Designing a minibinder against a four-helix bundle copper-binding protein

A tyrosine stands out at this site, sitting just past a short loop at the edge of a leucine-rich helical face bordered by charged side chains. The target is a four-helix bundle copper-binding protein from Verrucomicrobiota, possibly one domain of a larger chain, and the binder has 94 residues. Every structure and change in binding described here is computed, and none is measured.

Target sequence: MWPPKFSDCIEACNTARRRCERLVTTALAQPDVNVVAATIAIARDCSRIATLTTQLLERGSKYAYPLCDLCAHACEELAKACDKHADIEAFSRCGEACRKCAQECGKLAKMKKPAKR

Starting binder: DDDDDDDDNREVIRLLFEIASKIIKFLSSLSLDEVEQRLKSIIEKGKDVNPSELFVFLVILAVKAEDQGKDEIADVVMRIIDEFEEEFEDDDDD

The predicted pose of the binder on its target:
């Protein structure tokens, strides 16, 4: 369904999405959820953006490329937020997945369709 | 060294998230018909300037609507995103 060149990015986005979901579940169980509330919001943003990015890649949309740029940004922000709570394993693992996702999305964001026509 | 483009891009994206949050808060006071009408007006103004940035902004709007629990607004935005993508899919015949 999707071109092989998108495979690494789609896989990285799906991993990041799953880690975001686990992060949110873990964060909501923290004794003081207010301390991690900003990270929860960023994780939900990243999860939704990653989901949309994979959908656009799978259907070959030209908008997948600018959305990959947005996805890389969101994942970088989440990774920075995860570092603040790296003593919690779900946050550390999510940060790792997000950095990989940002790397793969950044590669595709630099790829442009030929401007000519 | 030209790394000030990266700083500008991150600043623009951060600003877009802030603007989107304020727009969703405003749209929450309107009926869904009014929400759609306002969003289509924004698209009309922006489609000739930079459709890629407009598309990214629409995605940010949908995300922030879900964050604020405004699922019906998010659904409207997602439908508009699908219409926008379809409209620009490949109608260039220059």
């Amino acid at each position: 369904m999707w071109p092989p060149k998108f495979s690494d990015c789609i896989e990285a986005c799906n991993t990041a999405r799953r880690r975001c979901e686990r992060l949110v579940t873990t964060a909501l169980a923290q004794p003081d959820v207010n301390v991690v509330a900003a990270t929860i919001a960023i994780a939900r943003d990243c999860s939704r953006i990653a989901t949309l990015t994979t959908q656009l890649l799978e259907r070959g949309s030209k908008y997948a490329y600018p959305l990959c740029d947005l996805c890389a940004h969101a994942c970088e922000e989440l990774a920075k937020a995860c570092d603040k709570h790296a003593d919690i394993e779900a946050f550390s693992r999510c940060g790792e997945a997000c950095r990989k996702c940002a790397q793969e999305c950044g590669k595709l964001a630099k790829m442009k369709k030929p401007a000519k026509r | 060294d030209d790394d000030d483009d990266d700083d500008d891009n991150r600043e623009v994206i951060r600003l877009l998230f802030e603007i989107a949050s304020k727009i969703i808060k405003f749209l929450s006071s309107l009926s869904l018909d009014e929400v759609e009408q306002r969003l289509k007006s924004i698209i009309e103004k922006g489609k000739d300037v930079n459709p890629s940035e407009l598309f990214v902004f629409l995605v940010i709007l949908a995300v922030k609507a879900e964050d604020q629990g405004k699922d019906e607004i998010a659904d409207v935005v997602m439908r508009i995103i699908d219409e926008f993508e379809e409209e620009f899919e490949d109608d260039d015949d220059d």

In the starting model, binder helix 3 covers the target's L52, L56, P66, L67 and L70. Helix 1 lies by the target's D69, L70, H73 and E76, while helix 4 reaches the loop and that tyrosine, Y63. Each step makes several swaps in the incumbent, the best binder so far, and is compared with it.

Step 1. Predicted affinity following E85->I and D94->N turns out far lower, and the incumbent stays. Binder E85, in helix 4, forms a salt bridge with the target's R59 and a hydrogen bond with its S61, and an isoleucine side chain can make neither. Binder D94, at the end of the tail, has no stable contact, so E85->I is the likelier cause. The variant cannot be placed reliably on the target.

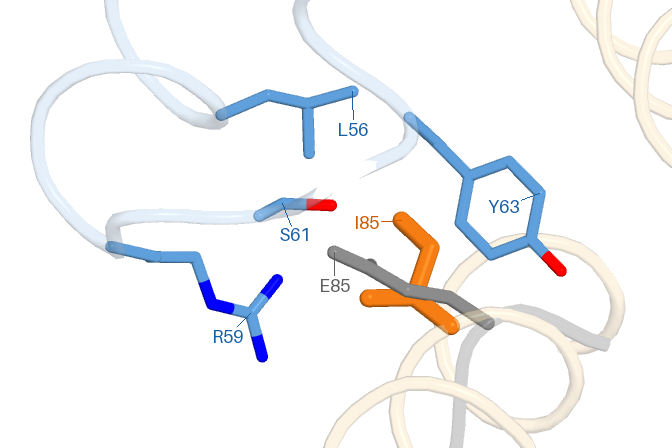
E85->I beside target L56, R59, S61 and Y63, with the old side chain gray, the new one orange and target residues blue. In every panel, a dashed line is a polar contact in that particular model; the discussion ignores those that don't recur across predictions.

Step 2. The annotation for F17->Y, V56->F, I60->L and M78->F reads: probably a much worse binder in the model. None is kept. Binder F17, V56 and I60 converge on the target's L70, with V56 also against P66, while binder M78 meets target L52. Added bulk and altered branching may crowd this hydrophobic center, but there is no dependable model of the complex to check.

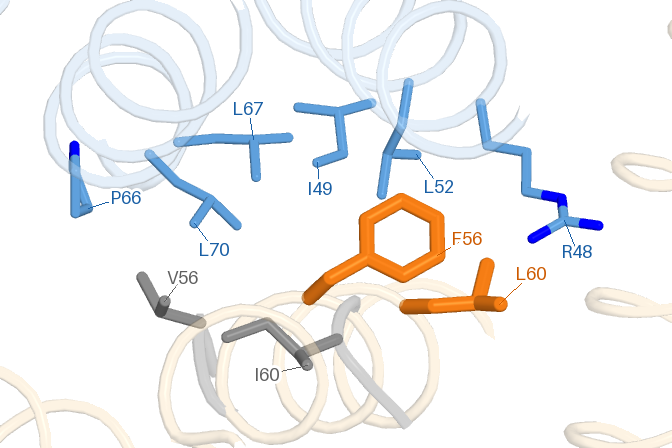
V56->F and I60->L among target R48, I49, L52, P66, L67 and L70.

Step 3. The takeaway for I13->L and E66->Q is that predicted binding deteriorates, so both are dropped. Binder I13, in helix 1, rests against the target's H73, and binder E66, in helix 3, pairs with its R48. Leucine changes the shape of the first contact and glutamine removes the charge from the second. Either could matter, and the variant's position is uncertain.

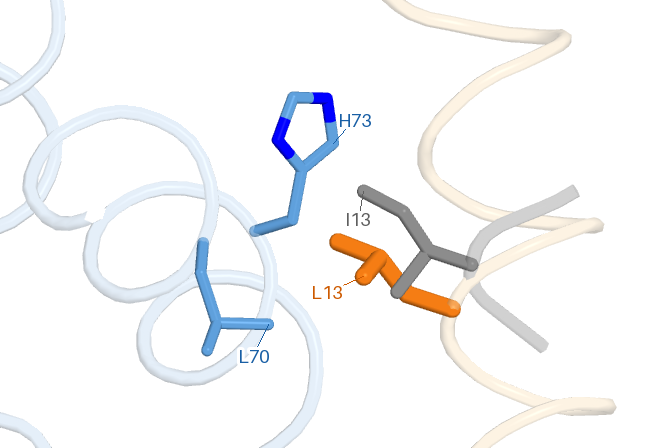
I13->L near target L70 and H73.

Step 4. Computed affinity after P51->K and E66->L is greatly reduced, and the incumbent stands. Binder P51, in helix 3, only grazes the target's Y63, though replacing a proline may affect the helix itself. Leucine at 66 cannot form the salt bridge to target R48. That loss is shared with step 3, as is the lack of a trustworthy bound structure.

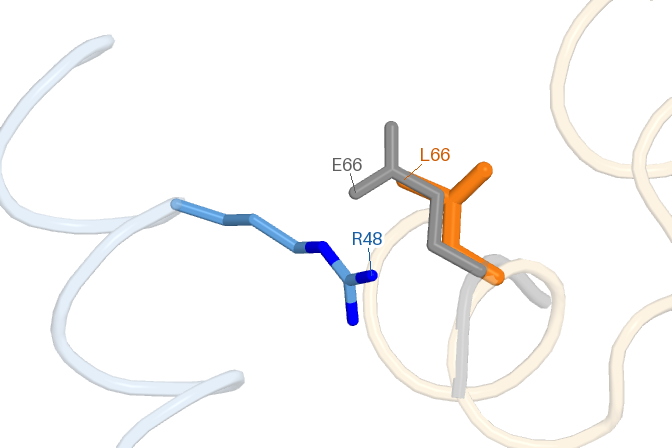
E66->L next to target R48.

Step 5. The read on F84->R and F88->Y is a probable large loss in modelled affinity, and the pair is set aside. Both binder phenylalanines sit in helix 4 against the target's Y63. Arginine puts a charge into this aromatic cluster, a more drastic change than tyrosine's added hydroxyl. The variant finds no convincing placement, so its contacts cannot settle which swap matters.

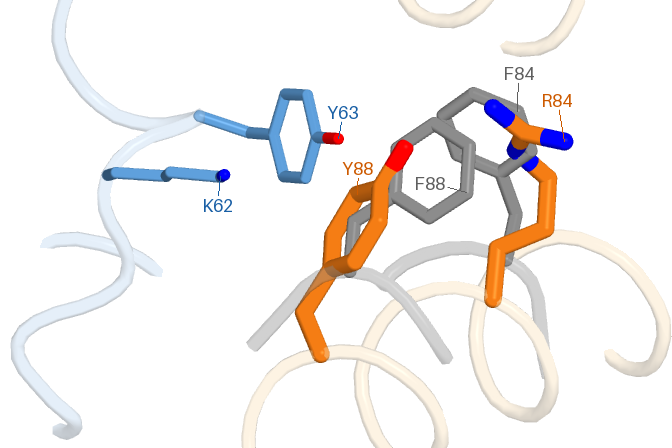
F84->R and F88->Y by target K62 and Y63, with the variant overlaid on the incumbent's pose.

Step 6. The F17->N and K64->A substitutions are predicted to reduce affinity sharply and are discarded. Small, polar asparagine is a poor stand-in for the binder ring that covers target L70. Alanine at 64, in helix 3, gives up a salt bridge to target D45. Both losses are plausible causes, though the complex is too uncertain to inspect.

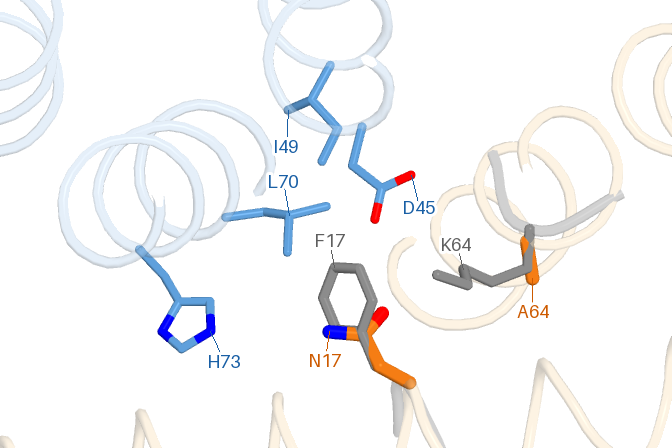
F17->N and K64->A with target D45, I49, L70 and H73, the variant overlaid on the incumbent's pose.

Step 7. Predicted affinity following D67->I and D82->E turns out about the same, leaving the incumbent in place. Binder D67 lies near the like-charged D45 of the target, and isoleucine replaces that repulsion with packing against target R44 and D45. Binder 82 loses a faint touch on target R59. Binder V59 and E66 also lose packing with target L52 and R48 respectively, which may cancel any benefit.

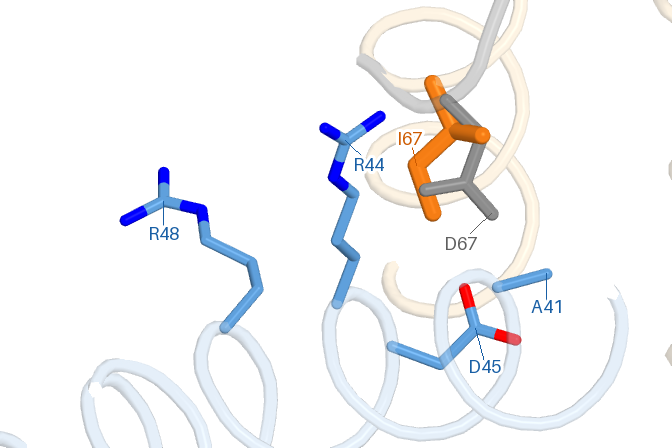
D67->I among target A41, R44, D45 and R48.

Step 8. The annotation for R14->K and L16->F reads: probably a better binder in the model. This variant becomes the incumbent. Both swaps are in helix 1, where neither original residue holds a contact with the target. Binder K14 now lies against target H73, while F16 stays off the interface. The new contact may help, but an effect of F16 within the binder is also possible.

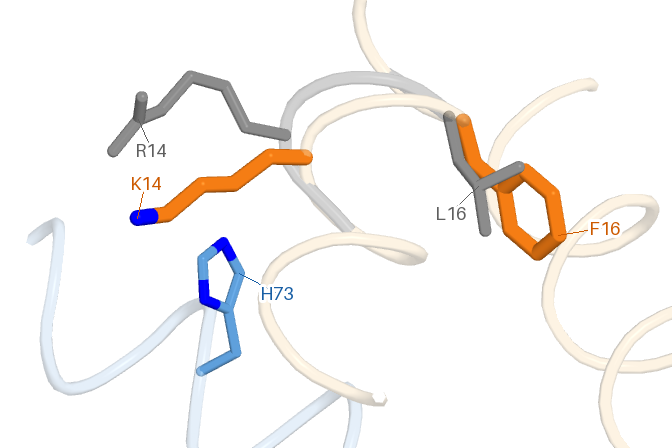
R14->K and L16->F, shown with target H73.

Step 9. The takeaway for K64->R and D67->R is that predicted binding holds steady, and neither is carried forward. Binder R64 preserves the salt bridge to target D45. Binder R67 also pairs with D45 and touches target A41, but gives up the bridge that D67 makes to target R48 in the incumbent. Binder E85 and F88 lose contact with target Y63, so gains and losses appear to balance.

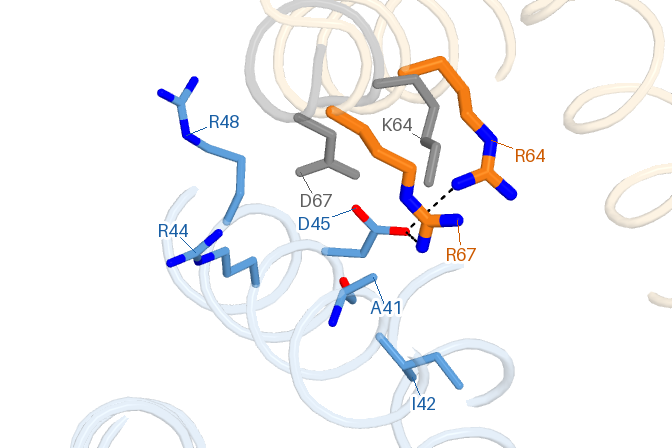
K64->R and D67->R near target A41, I42, R44, D45 and R48.

Step 10. Computed affinity after N9->K and F55->M is far lower, so the incumbent is retained. Binder N9, in helix 1, just brushes the target's D69, a reasonable partner for lysine. Binder F55, in helix 3, lies against target L56 and Y63, where flexible methionine may fit less well than a flat ring. No reliable complex emerges to confirm this.

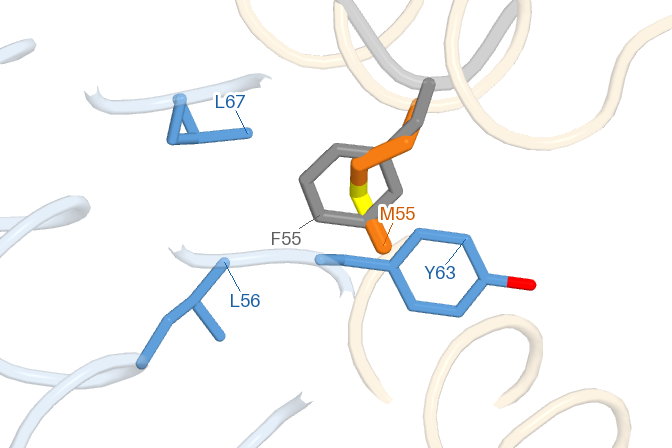
F55->M beside target L56, Y63 and L67.

Step 11. The read on F55->L, V56->A, E85->K and E89->M is a probable steep fall in modelled affinity, and all are dropped. The first two shrink the binder's cover over target L56, Y63, P66 and L70. Lysine at 85 brings positive charge toward target R59, and methionine replaces the loop glutamate next to target S61. With the variant's placement unresolved, no single swap can be blamed.

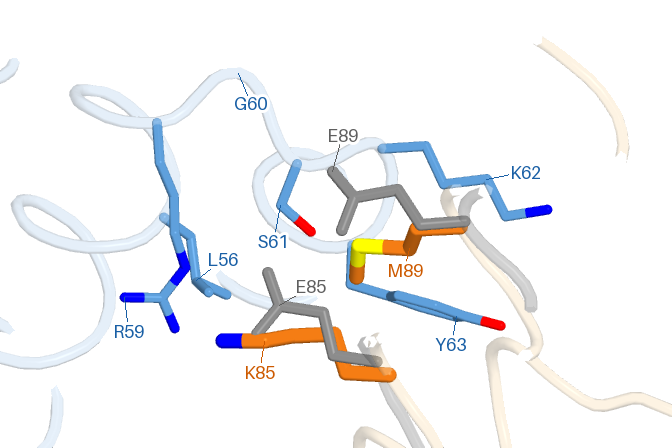
E85->K and E89->M by target R59, S61, K62 and Y63, with the variant overlaid on the incumbent's pose.

Step 12. The N9->K, L61->V, A62->L and D90->N substitutions are predicted to enhance affinity, and all enter the incumbent. Binder K9 turns a glancing contact with target D69 into a salt bridge. Binder L62 lightly touches target R48 and L52, V61 and N90 stay clear of the target, and E85 loses its contact with target Y63. The bridge is the most visible explanation, though it is not isolated. Since K9 is tolerated here, F55->M looks the likelier problem in step 10.

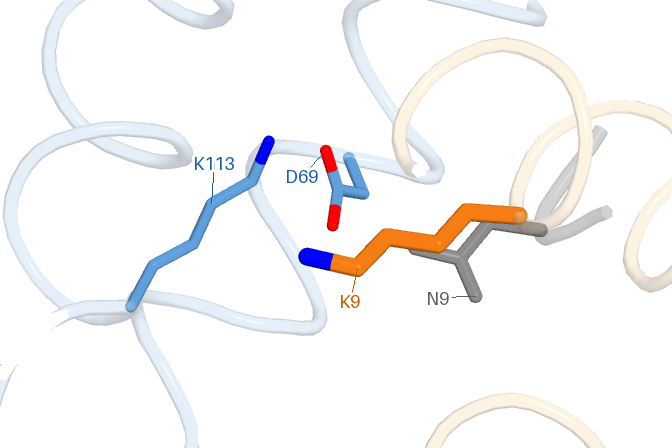
N9->K with target D69 and K113.

Step 13. Predicted affinity following R10->L, I13->V, E85->K and E89->D turns out much lower, and none is adopted. Leucine cannot keep binder R10's salt bridge to target E76, and valine trims the side chain lying against target L70 and H73. The charge facing target R59 is reversed, and aspartate may be too short for binder E89's hydrogen bonds to target S61 and the K62 backbone. The variant has no well-defined position on the target.

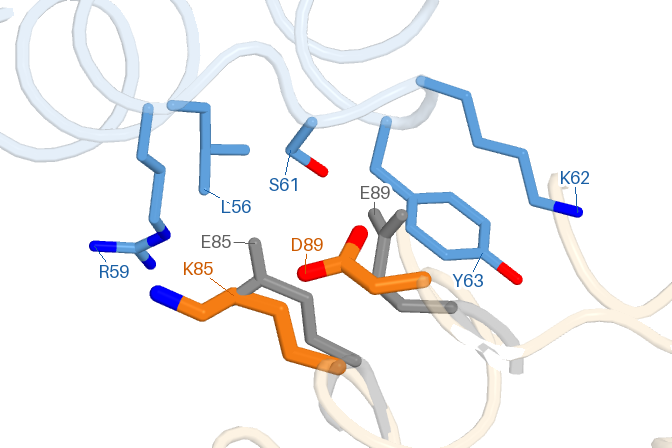
E85->K and E89->D near target R59, S61, K62 and Y63, with the variant overlaid on the incumbent's pose.

Step 14. The annotation for K64->I and E85->V reads: probably a worse binder in the model. The incumbent stays. Binder I64 no longer engages target D45, and V85 exchanges its bonds to target R59 and S61 for contact with L56. Binder F55 also picks up target L67. The added hydrophobic contact apparently does not repay the lost polar pairings.

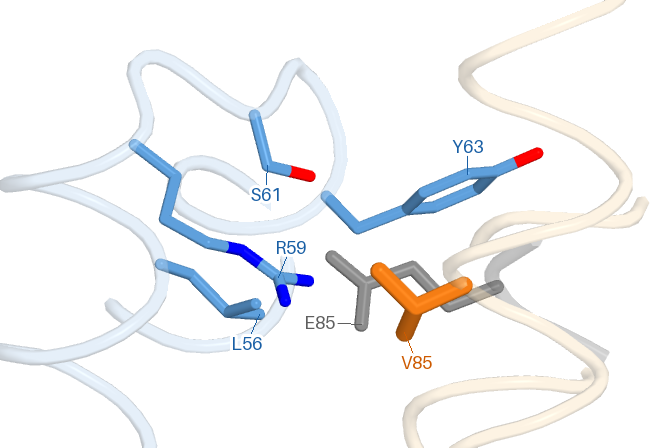
E85->V among target L56, R59, S61 and Y63.

Step 15. The takeaway for K9->N and E66->I is that predicted binding deteriorates badly, so both are rejected. Binder N9 only skims target D69 and K113, and its salt bridge is gone. Binder I66 still leans on target R48 but cannot pair with its charge, and binder E89 loses its bond to the target's K62 backbone. This fits the other losses involving position 66, although reverting K9 may contribute too.

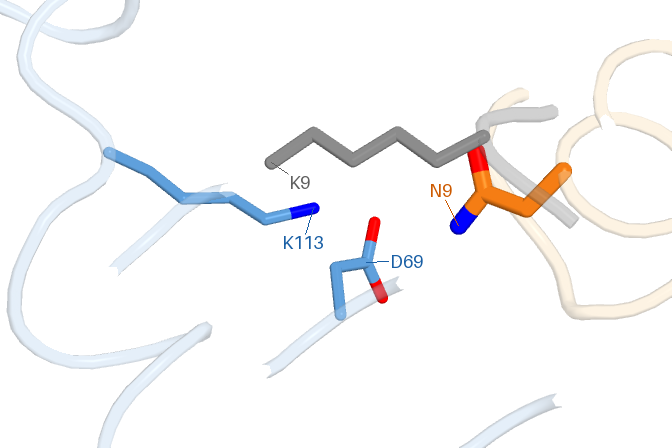
K9->N beside target D69 and K113.

Step 16. Computed affinity after K64->R and F88->Y is improved, making this the incumbent. Binder R64 keeps the salt bridge to target D45. At binder 88, ring contact with target Y63 gives way to a hydrogen bond from the binder's backbone to target K62. That bond does not use the new hydroxyl, so the contacts explain the gain only partly. The tolerance of Y88 points toward F84->R as the trouble in step 5.

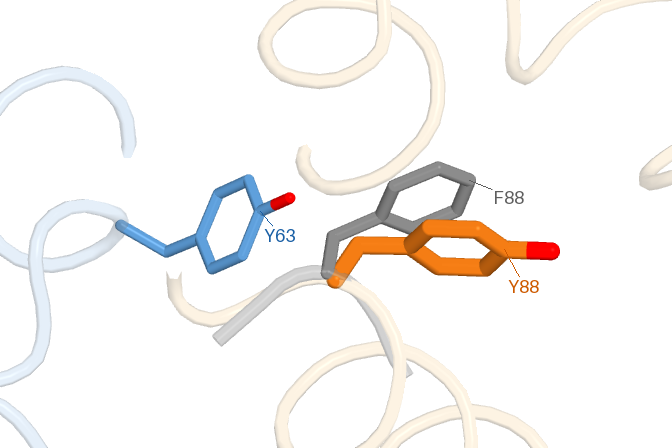
F88->Y next to target Y63.

Step 17. The read on R10->L, I13->A, S52->D and E89->Q is a probable loss in modelled affinity, and the set is not kept. Binder L10 and A13 let go of target L70, H73 and E76, and binder K9's bridge to target D69 disappears too, suggesting that helix 1 loosens. Binder D52 meets target P66 as serine does. Binder Q89 only brushes target S61 and K62, without the glutamate's hydrogen bonds.

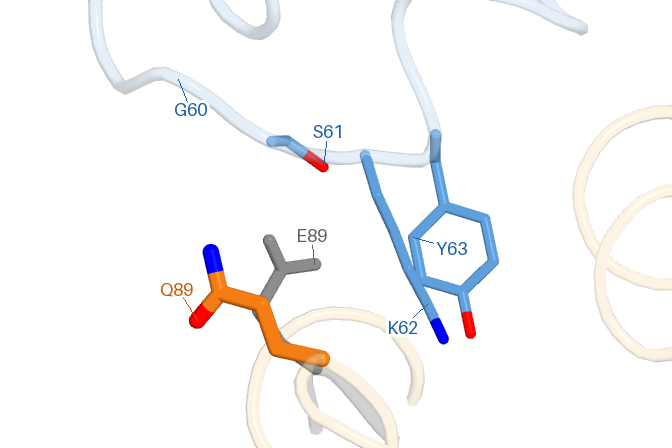
E89->Q by target G60, S61, K62 and Y63.

Step 18. The V56->I and D91->A substitutions are predicted to be roughly neutral for affinity, and the incumbent is unchanged. Binder I56 meets target P66 and L70 just as valine does, suggesting room for a slightly larger branched side chain. Binder 91, in the tail, makes no lasting contact either way.

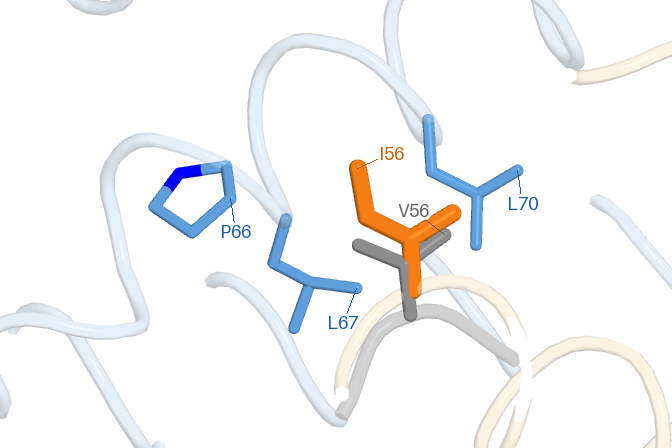
V56->I among target P66, L67 and L70.

The best design overall comes from step 16. It carries N9->K, R14->K, L16->F, L61->V, A62->L, K64->R, F88->Y and D90->N, has a confidently modelled interface, and is predicted to bind far better than the start.

Final binder: DDDDDDDDKREVIKLFFEIASKIIKFLSSLSLDEVEQRLKSIIEKGKDVNPSELFVFLVIVLVRAEDQGKDEIADVVMRIIDEFEEEYENDDDD

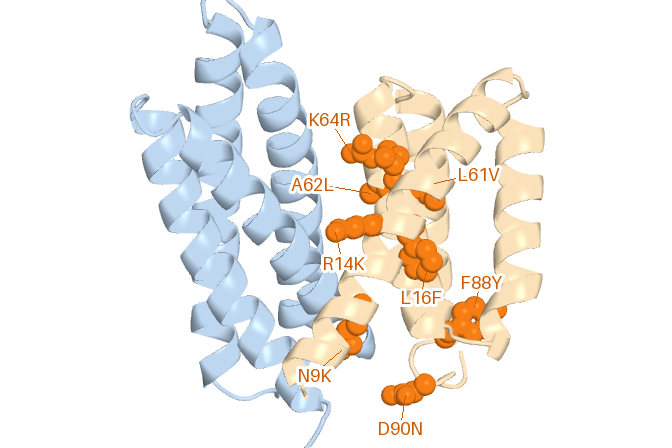
The final complex, with the target pale blue, the binder pale orange and side chains that differ from the start as orange spheres.

The predictions favor a hydrophobic center close to the starting one. Binder I13, F17, V56, V59, I60, V63 and M78 cover the target's I49, L52, P66, L67 and L70, and binder F55 and F84 meet its Y63. Position 56 accepts valine or isoleucine and position 88 can take tyrosine, whereas every variant altering 13, 17, 55 or 84 fares worse.

Around that center, the predictions favor complementary charges. On the binder, that means lysine at 9 for target D69, arginine at 10 for target E76, and arginine or lysine at 64 for target D45. It also means glutamate at 66 for target R48, at 85 for target R59 and S61, and at 89 for target S61 and the K62 backbone. Binder D5 pairs with target K113 in the final model but is never varied.

The predictions weigh against trading these charges for hydrophobic side chains, reversing the charge at 85, or making the central residues much smaller, bulkier or more polar. Because swaps always come in groups, these preferences are inferences, best supported at binder positions 66 and 85, where several different replacements all accompany lower predicted affinity.